# Reviewing a nanobody against a Marinomonas LuxR-type protein

The surface this nanobody covers lies on an HTH luxR-type domain-containing protein from Marinomonas, possibly one domain of it. It combines helices and loops, with nonpolar side chains flanked by acidic ones. Every structure and outcome here is a model's prediction, untested by experiment.

Target sequence: MKKIHAIIIERGPLSPKEAAVLRYLCEGYLQKQIALKLFRSQSTVGKHIESISRKLDSHCAAEIVSMSVAMGLVKVEIREQTNTPIKALLIFLIINMLFIQTDGRRPPRPIRTVRISRTIRTQRES

Starting nanobody: DVQLQASGGGSVQAGGSLRLSCVASQNVSSFYYSGWYRQVPGSQRERVALITRLATFYAGSVEGRFTISRDNAKNSIYLQMNNLKPEDSAVYYCRAWLYGDYWGQGTQVTVSS

Co-folded model of the target and the binder:
């Protein structure tokens, strides 16, 4: 399955919240859908869209998208939908193999489990 | 701060040409967008032409007659206006956007019939 994916190259004149809204606009989402994805009210997203419109000298969603691409703020591409958990796992493994093995980055701290803390010492009888 | 100095306006007969120049105090290649707007008294300022990193845009009324360009070596943005019409008469402003919205002073263009 093919899906439109947008990548923020740089924020330019936009705030971080405005850039997040812009990304979803470029992926073809409606204001209502963006509000759900960002856990914000439609009114809040609407205010971000108005601010984006002013900053990008745009008067509708189509102009916002075309201006953001022309300014080099966002890149739009078509991607095949894959199993995201498997893809994320593979990317994580590749990154850890490259950085941990080659550039000397510290590995994640091991989880100091109950082995050190006396196995969840419930202390109820002791 | 970005400072913009617009020039090149004047009076011309219909069918004539003018070239507007806008000299910036900073490298014009760093602007996210820049361009020209015009305003007739009693009307809202309208976009005439924009130049961005990847594309140019023109108002439908000027497309084919006006050309926007920039010269990075001279830190300048130009508007070549050909085949001018009386309805092109207005005060022209250059604009640039970097980390803020900056406007130059207006330059008057007057096209006589």
């Amino acid at each position: 399955m093919k899906k439109i994916h947008a990548i923020i190259i740089e924020r330019g004149p936009l705030s971080p919240k405005e850039a997040a809204v812009l990304r979803y606009l470029c992926e073809g989402y409606l204001q209502k859908q963006i509000a759900l994805k960002l856990f914000r009210s439609q009114s809040t997203v609407g205010k971000h869209i108005e601010s984006i419109s002013r900053k990008l000298d745009s008067h509708c969603a189509a102009e916002i998208v075309s201006m953001s691409v022309a300014m080099g703020l966002v890149k739009v591409e078509i991607r095949e939908q894959t199993n995201t958990p498997i893809k994320a796992l593979l990317i994580f493994l590749i990154i850890n193999m490259l950085f941990i093995q080659t550039d000397g980055r510290r590995p994640p701290r091991p989880i100091r489990t109950v082995r050190i803390s006396r196995t969840i010492r419930t202390q109820r009888e002791s | 701060d970005v400072q913009l100095q617009a020039s090149g306006g004047g009076s011309v007969q219909a069918g004539g040409s003018l070239r507007l120049s806008c000299v910036a105090s900073q490298n014009v290649s760093s602007f996210y967008y820049s361009g020209w707007y015009r305003q007739v008294p009693g009307s809202q300022r309208e976009r005439v032409a924009l130049i961005t990193r990847l594309a140019t845009f023109y108002a439908g009324s000027v497309e084919g007659r006006f050309t926007i360009s920039r010269d990075n070596a001279k830190n300048s943005i130009y508007l070549q206006m050909n085949n001018l019409k009386p309805e092109d008469s207005a005060v022209y402003y250059c604009r640039a956007w970097l980390y803020g919205d900056y406007w130059g002073q207006g330059t008057q263009v007057t096209v006589s019939s």

Residues are numbered sequentially along each chain, not by an antibody scheme. Every swap is in the binder, and each round is compared with the parent sequence, the best design so far.

## Round 1: arginine in place of Tyr32, methionine in place of Tyr33, isoleucine in place of Arg95

In CDR1, Tyr32 hydrogen-bonds to the target's Glu10 and lies against Gly12, Pro13, Met71 and Leu73. Tyr33 bonds to the target's Lys55 backbone and touches Leu56, Asp57, Met67 and Met71. Arg95, in CDR3, forms a salt bridge with that aspartate.

Predicted binding is far weaker. No reliable pose emerges, and the three swaps cannot be judged separately.

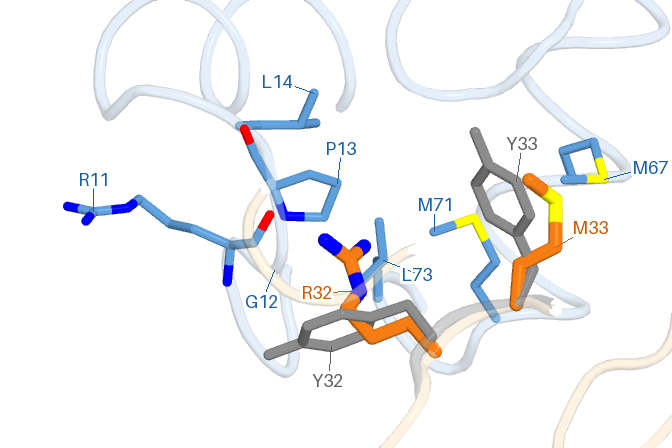
Arginine and methionine (orange) replace Tyr32 and Tyr33 (gray), overlaid on the parent pose near the target's Pro13, Met67 and Met71 (blue). The close-ups each come from a single predicted structure, whose polar contacts are dashed; the text counts only contacts that most of the models share.

## Round 2: proline in place of Ala55

The binder's Ala55, in CDR2, only grazes the target's Ala70. Computed binding goes down sharply. Proline rests against Ala70, but Tyr32 loses its bond to the target's Glu10, while Tyr33 and Thr52 leave the target's Leu56 and Met67, respectively. Proline's restricted backbone may shift the loop and its neighbors.

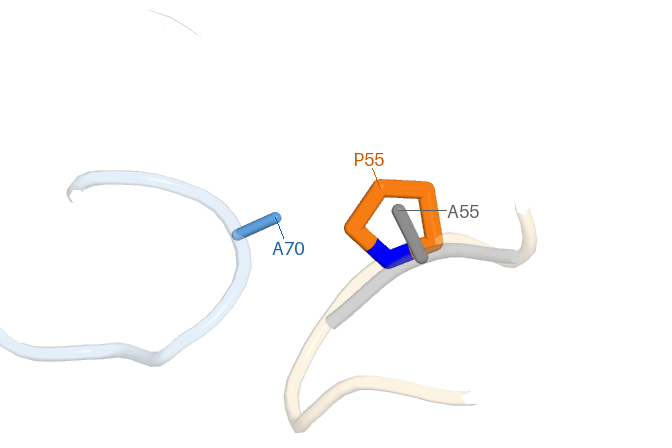
Proline in place of Ala55, beside the target's Ala70.

## Round 3: asparagine in place of Tyr32, serine in place of Leu54, isoleucine in place of Arg95

Tyr32 and Arg95 engage the target's Glu10 and Asp57. Leu54, in CDR2, touches the target's Ala70 and shares a backbone hydrogen bond with it.

The variant has much weaker predicted binding and no dependable pose. Shedding nonpolar surface and a salt bridge together is a plausible cause.

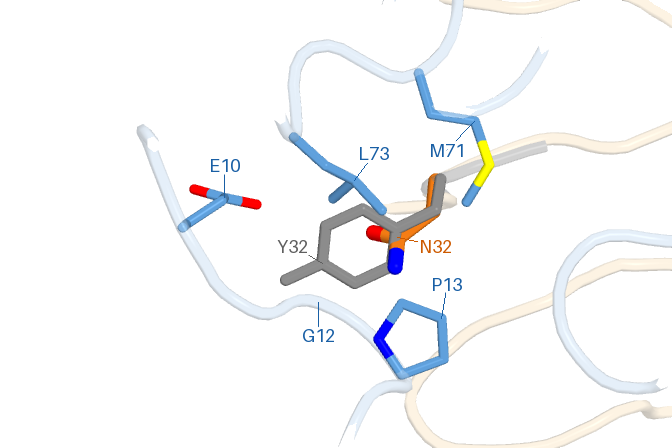
Asparagine in place of Tyr32, overlaid on the parent pose near the target's Glu10, Met71 and Leu73.

## Round 4: serine in place of Arg53

Arg53, in CDR2, makes a salt bridge with the target's Glu10, bonds backbone to backbone with Ala70 and leans on Met71. With serine, computed binding goes down. The new residue only brushes Ala70 and Met71, and the binder's Thr52 leaves Met67. Serine probably lacks both the reach and the charge this position uses.

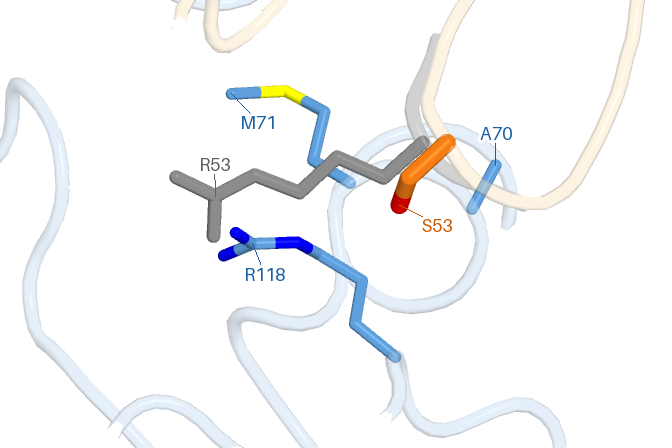
Serine in place of Arg53 near the target's Ala70 and Met71, with the parent overlaid on the new pose.

## Round 5: asparagine in place of Tyr33, isoleucine in place of Leu54, tryptophan in place of Phe57

Tyr33 spans the target's Lys55 to Asp57 and both methionines, Met67 and Met71. Leu54 meets the target's Ala70, and the binder's Phe57, in CDR2, covers Met67 and Ala70.

Computed binding falls a long way. Without a trustworthy pose, contacts cannot show which swap is responsible.

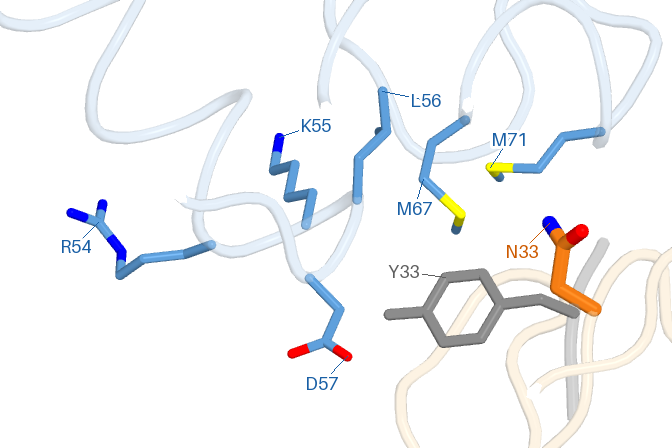
Asparagine in place of Tyr33, overlaid on the parent pose near the target's Lys55, Asp57 and Met67.

## Round 6: phenylalanine in place of Tyr33

This swap removes only the hydroxyl from a residue that bonds to the target's Lys55 backbone and touches Leu56, Asp57, Met67 and Met71. Predicted binding is weaker. Phenylalanine keeps only Met71, and the binder's Thr52 loses Met67. The hydroxyl may hold this rigid ring in position, which need not apply to other side chains.

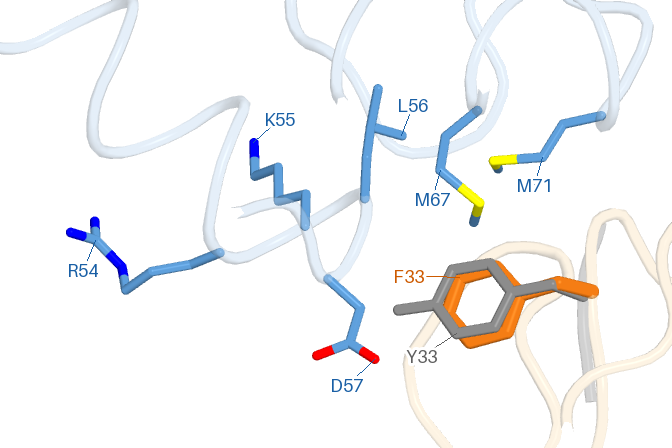
Phenylalanine in place of Tyr33, with the target's Lys55, Asp57, Met67 and Met71.

## Round 7: isoleucine in place of Trp97

Trp97, in CDR3, lies against the target's Pro13 and Lys55. Computed binding goes up, and this variant becomes the parent sequence.

Isoleucine keeps only Pro13. Tyr33 gives up the target's Lys55 and Leu56 but now hydrogen-bonds to Asp57, against which Arg95 also settles. Tyr32 leaves Pro13. A smaller nonpolar side chain may let the binder sit better around the target's aspartate.

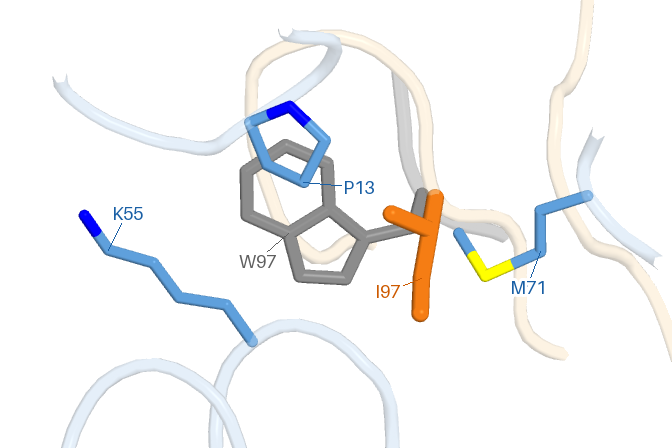
Isoleucine in place of Trp97, near the target's Pro13, Lys55 and Met71.

## Round 8: isoleucine in place of Thr52, tyrosine in place of Arg53, tryptophan in place of Arg95

Thr52, in CDR2, bonds to the target's Ala70 backbone and touches Ala70 and Met71. The two arginines pair with the target's Glu10 and Asp57.

The swaps leave predicted binding far weaker, with no credible pose. The new side chains can form neither those salt bridges nor threonine's hydrogen bond, a likely combined cost.

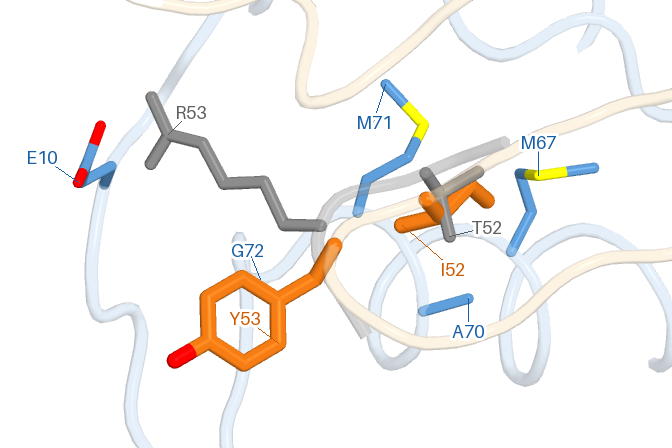
Isoleucine and tyrosine in place of Thr52 and Arg53, overlaid on the parent pose near the target's Glu10, Ala70 and Met71.

## Round 9: valine in place of Tyr32, glutamate in place of Arg53, tryptophan in place of Phe57

Tyr32 and Arg53 both engage the target's Glu10 and Met71, while the binder's Phe57 touches Ala70. Computed binding drops steeply, and the pose is uncertain. Glutamate may repel Glu10, and valine cannot hydrogen-bond to it through its side chain, but neither effect is isolated.

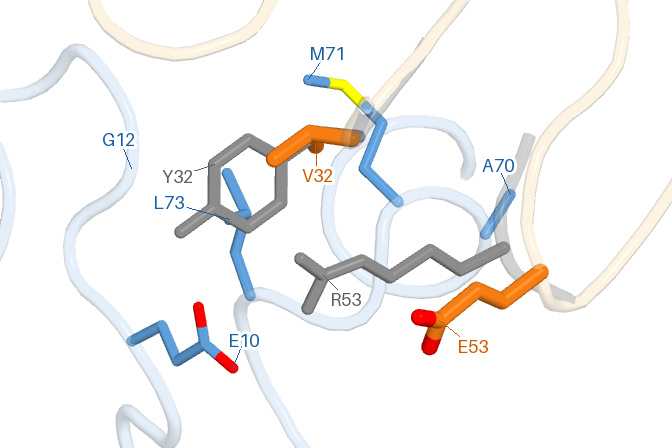
Valine and glutamate in place of Tyr32 and Arg53, overlaid on the parent pose near the target's Glu10, Met71 and Leu73.

## Round 10: alanine in place of Leu98

Leu98, in CDR3, just skims the target's Gly12 and Pro13. Predicted binding is weaker after the swap. Alanine still grazes Pro13, so the contacts explain little; leucine may help shape its own loop.

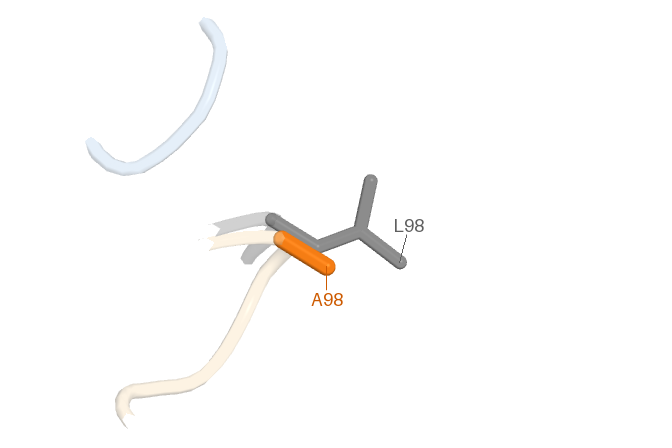
Alanine in place of Leu98, with no target residue near enough to draw.

## Round 11: tryptophan in place of Tyr99

Tyr99, also in CDR3, rests on the target's Gly12. Computed binding is essentially unchanged, and the parent sequence stays. Tryptophan makes only glancing contact with the target's Pro13, suggesting that the Gly12 contact matters little.

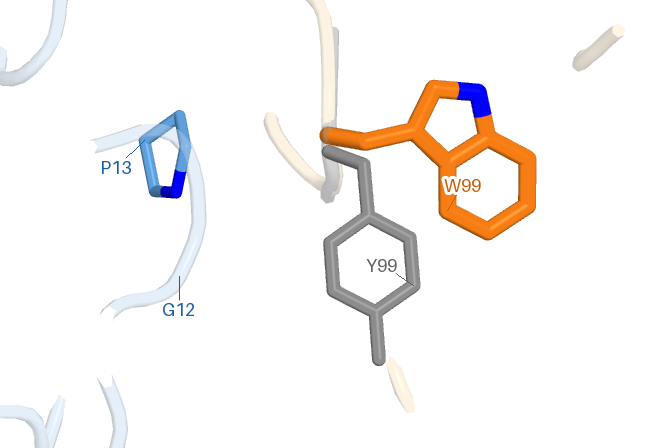
Tryptophan in place of Tyr99, near the target's Gly12 and Pro13.

## Round 12: arginine in place of Tyr33, valine in place of Leu54, proline in place of Ala55

Tyr33 now bonds to the target's Asp57 and touches Met67 and Met71. The binder's Leu54 and Ala55 both face the target's Ala70, the alanine only marginally.

Computed binding goes down. Arginine gains a salt bridge to the target's Asp57 and a bond to the Leu56 backbone, valine preserves leucine's contacts, and proline meets Ala70. However, Thr52 loses the target's Met71 and Tyr99 loses Gly12. Proline is a suspect, given round 2, though it is not isolated here.

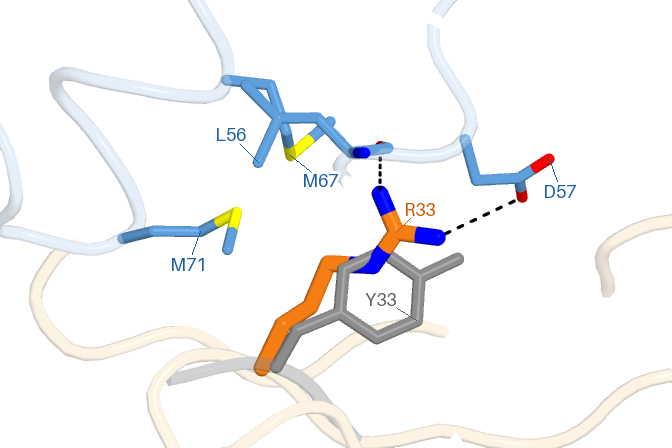
Arginine in place of Tyr33, with the target's Leu56, Asp57, Met67 and Met71.

## Round 13: glutamine in place of Tyr33, glycine in place of Leu50, tyrosine in place of Arg95

Tyr33 and Arg95 both hold the target's Asp57, and Leu50, in CDR2, scarcely reaches Met67. Predicted binding is much weaker, and no pose can be trusted. Every variant lacking Arg95 has fared this way, although each carries other swaps too.

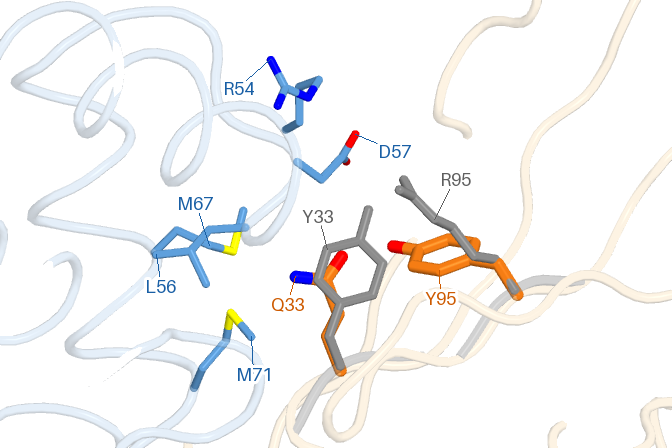
Glutamine and tyrosine in place of Tyr33 and Arg95, overlaid on the parent pose near the target's Asp57, Met67 and Met71.

## Round 14: methionine in place of Tyr33, arginine in place of Tyr99, glycine in place of Asp101

Tyr33 contacts the target's Asp57, Met67 and Met71, and Tyr99 touches Gly12. Asp101, in CDR3, has no lasting target contact.

Predicted binding is stronger, and all three swaps enter the parent sequence. Methionine lies against the target's Asp57 and Met71, arginine grazes Pro13, and glycine makes no steady contact. Ile97 now also reaches the target's Leu56 and Met71, while framework Arg47 loses its salt bridge to Asp57 and Arg95 sits less closely there. Better nonpolar fit may outweigh those losses, but no single swap can be credited.

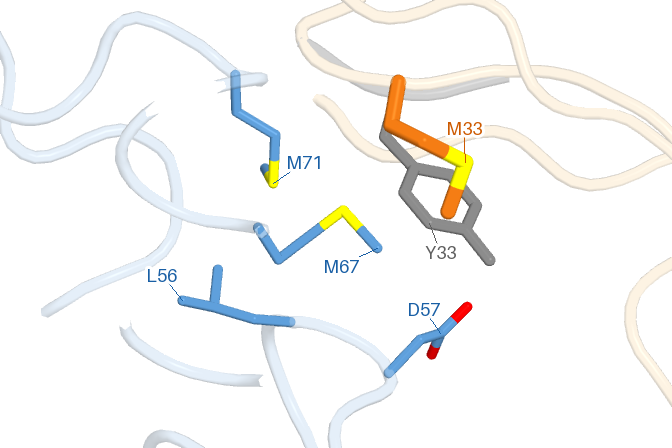
Methionine in place of Tyr33, with the target's Leu56, Asp57, Met67 and Met71.

## Round 15: glutamate in place of Ile97

Ile97 sits among the target's Pro13, Leu56 and Met71. Computed binding goes down heavily. Glutamate only brushes Pro13 and Lys55. The binder's Met33 and Phe57 gain the target's Met67, and Arg47 regains its salt bridge, without making up the loss. A charged group probably suits this nonpolar patch poorly.

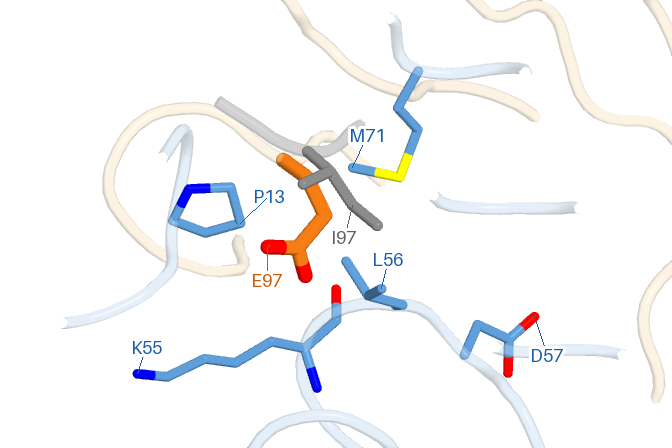
Glutamate in place of Ile97, near the target's Pro13, Lys55, Leu56 and Met71.

## Round 16: lysine in place of Tyr32

Tyr32 bonds to the target's Glu10 and covers Gly12, Met71 and Leu73. Lysine makes predicted binding far weaker. It forms a salt bridge with Glu10 and keeps Met71 and Leu73, but loses Gly12. Ile97 also leaves the target's Leu56, and Arg99 approaches the like-charged Arg11 of the target. The new ion pair apparently cannot replace the ring's broad surface.

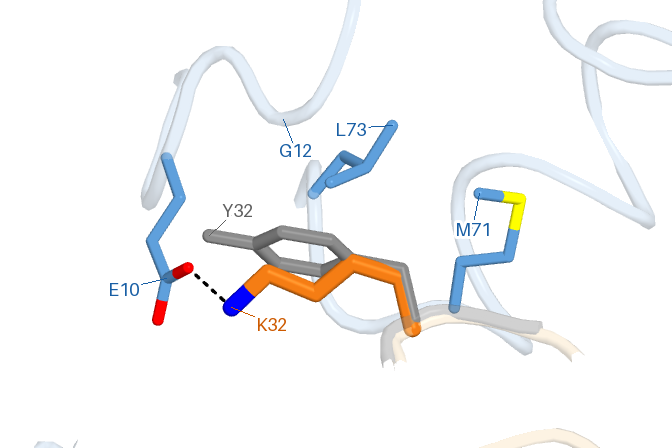
Lysine in place of Tyr32 near the target's Glu10, Met71 and Leu73, with the parent overlaid on the new pose.

## The resulting design

The best design comes from round 14 and carries Met33, Ile97, Arg99 and Gly101. Its predicted binding is far stronger than the starting nanobody's, and its interface is modelled with confidence.

Final sequence: DVQLQASGGGSVQAGGSLRLSCVASQNVSSFYMSGWYRQVPGSQRERVALITRLATFYAGSVEGRFTISRDNAKNSIYLQMNNLKPEDSAVYYCRAILRGGYWGQGTQVTVSS

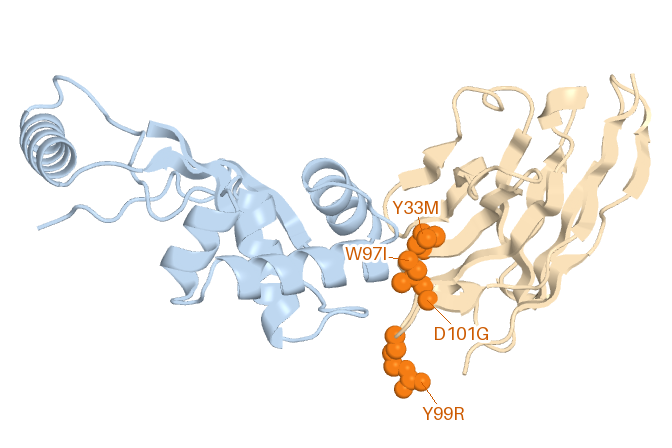
The final complex, with the target pale blue, the binder pale orange and the changed side chains as orange spheres.

## What this target wants from a binder

The predictions favor nonpolar cover over the target's Met71 and its neighbors, with polar partners for Glu10 and Asp57. On the binder, Tyr32 supplies both a ring and a hydrogen bond, and Arg53 a long, positive side chain for Glu10. Position 97 does best with a compact hydrophobic residue such as isoleucine. Position 33 accepts tyrosine or, alongside the other round 14 swaps, methionine.

Arg95 and framework Tyr37 and Arg47 hold the target's Asp57, while Thr52 and the backbone of residues 53 and 54 bond to its Ala70. These look worth preserving, though their individual contributions are not isolated. Binder position 99 appears tolerant.

The predictions argue against proline at binder position 55, glutamate at 97, lysine at 32, phenylalanine at 33, and shortening Arg53 or Leu98. A new salt bridge is no guarantee of stronger computed binding when nonpolar contacts loosen around it.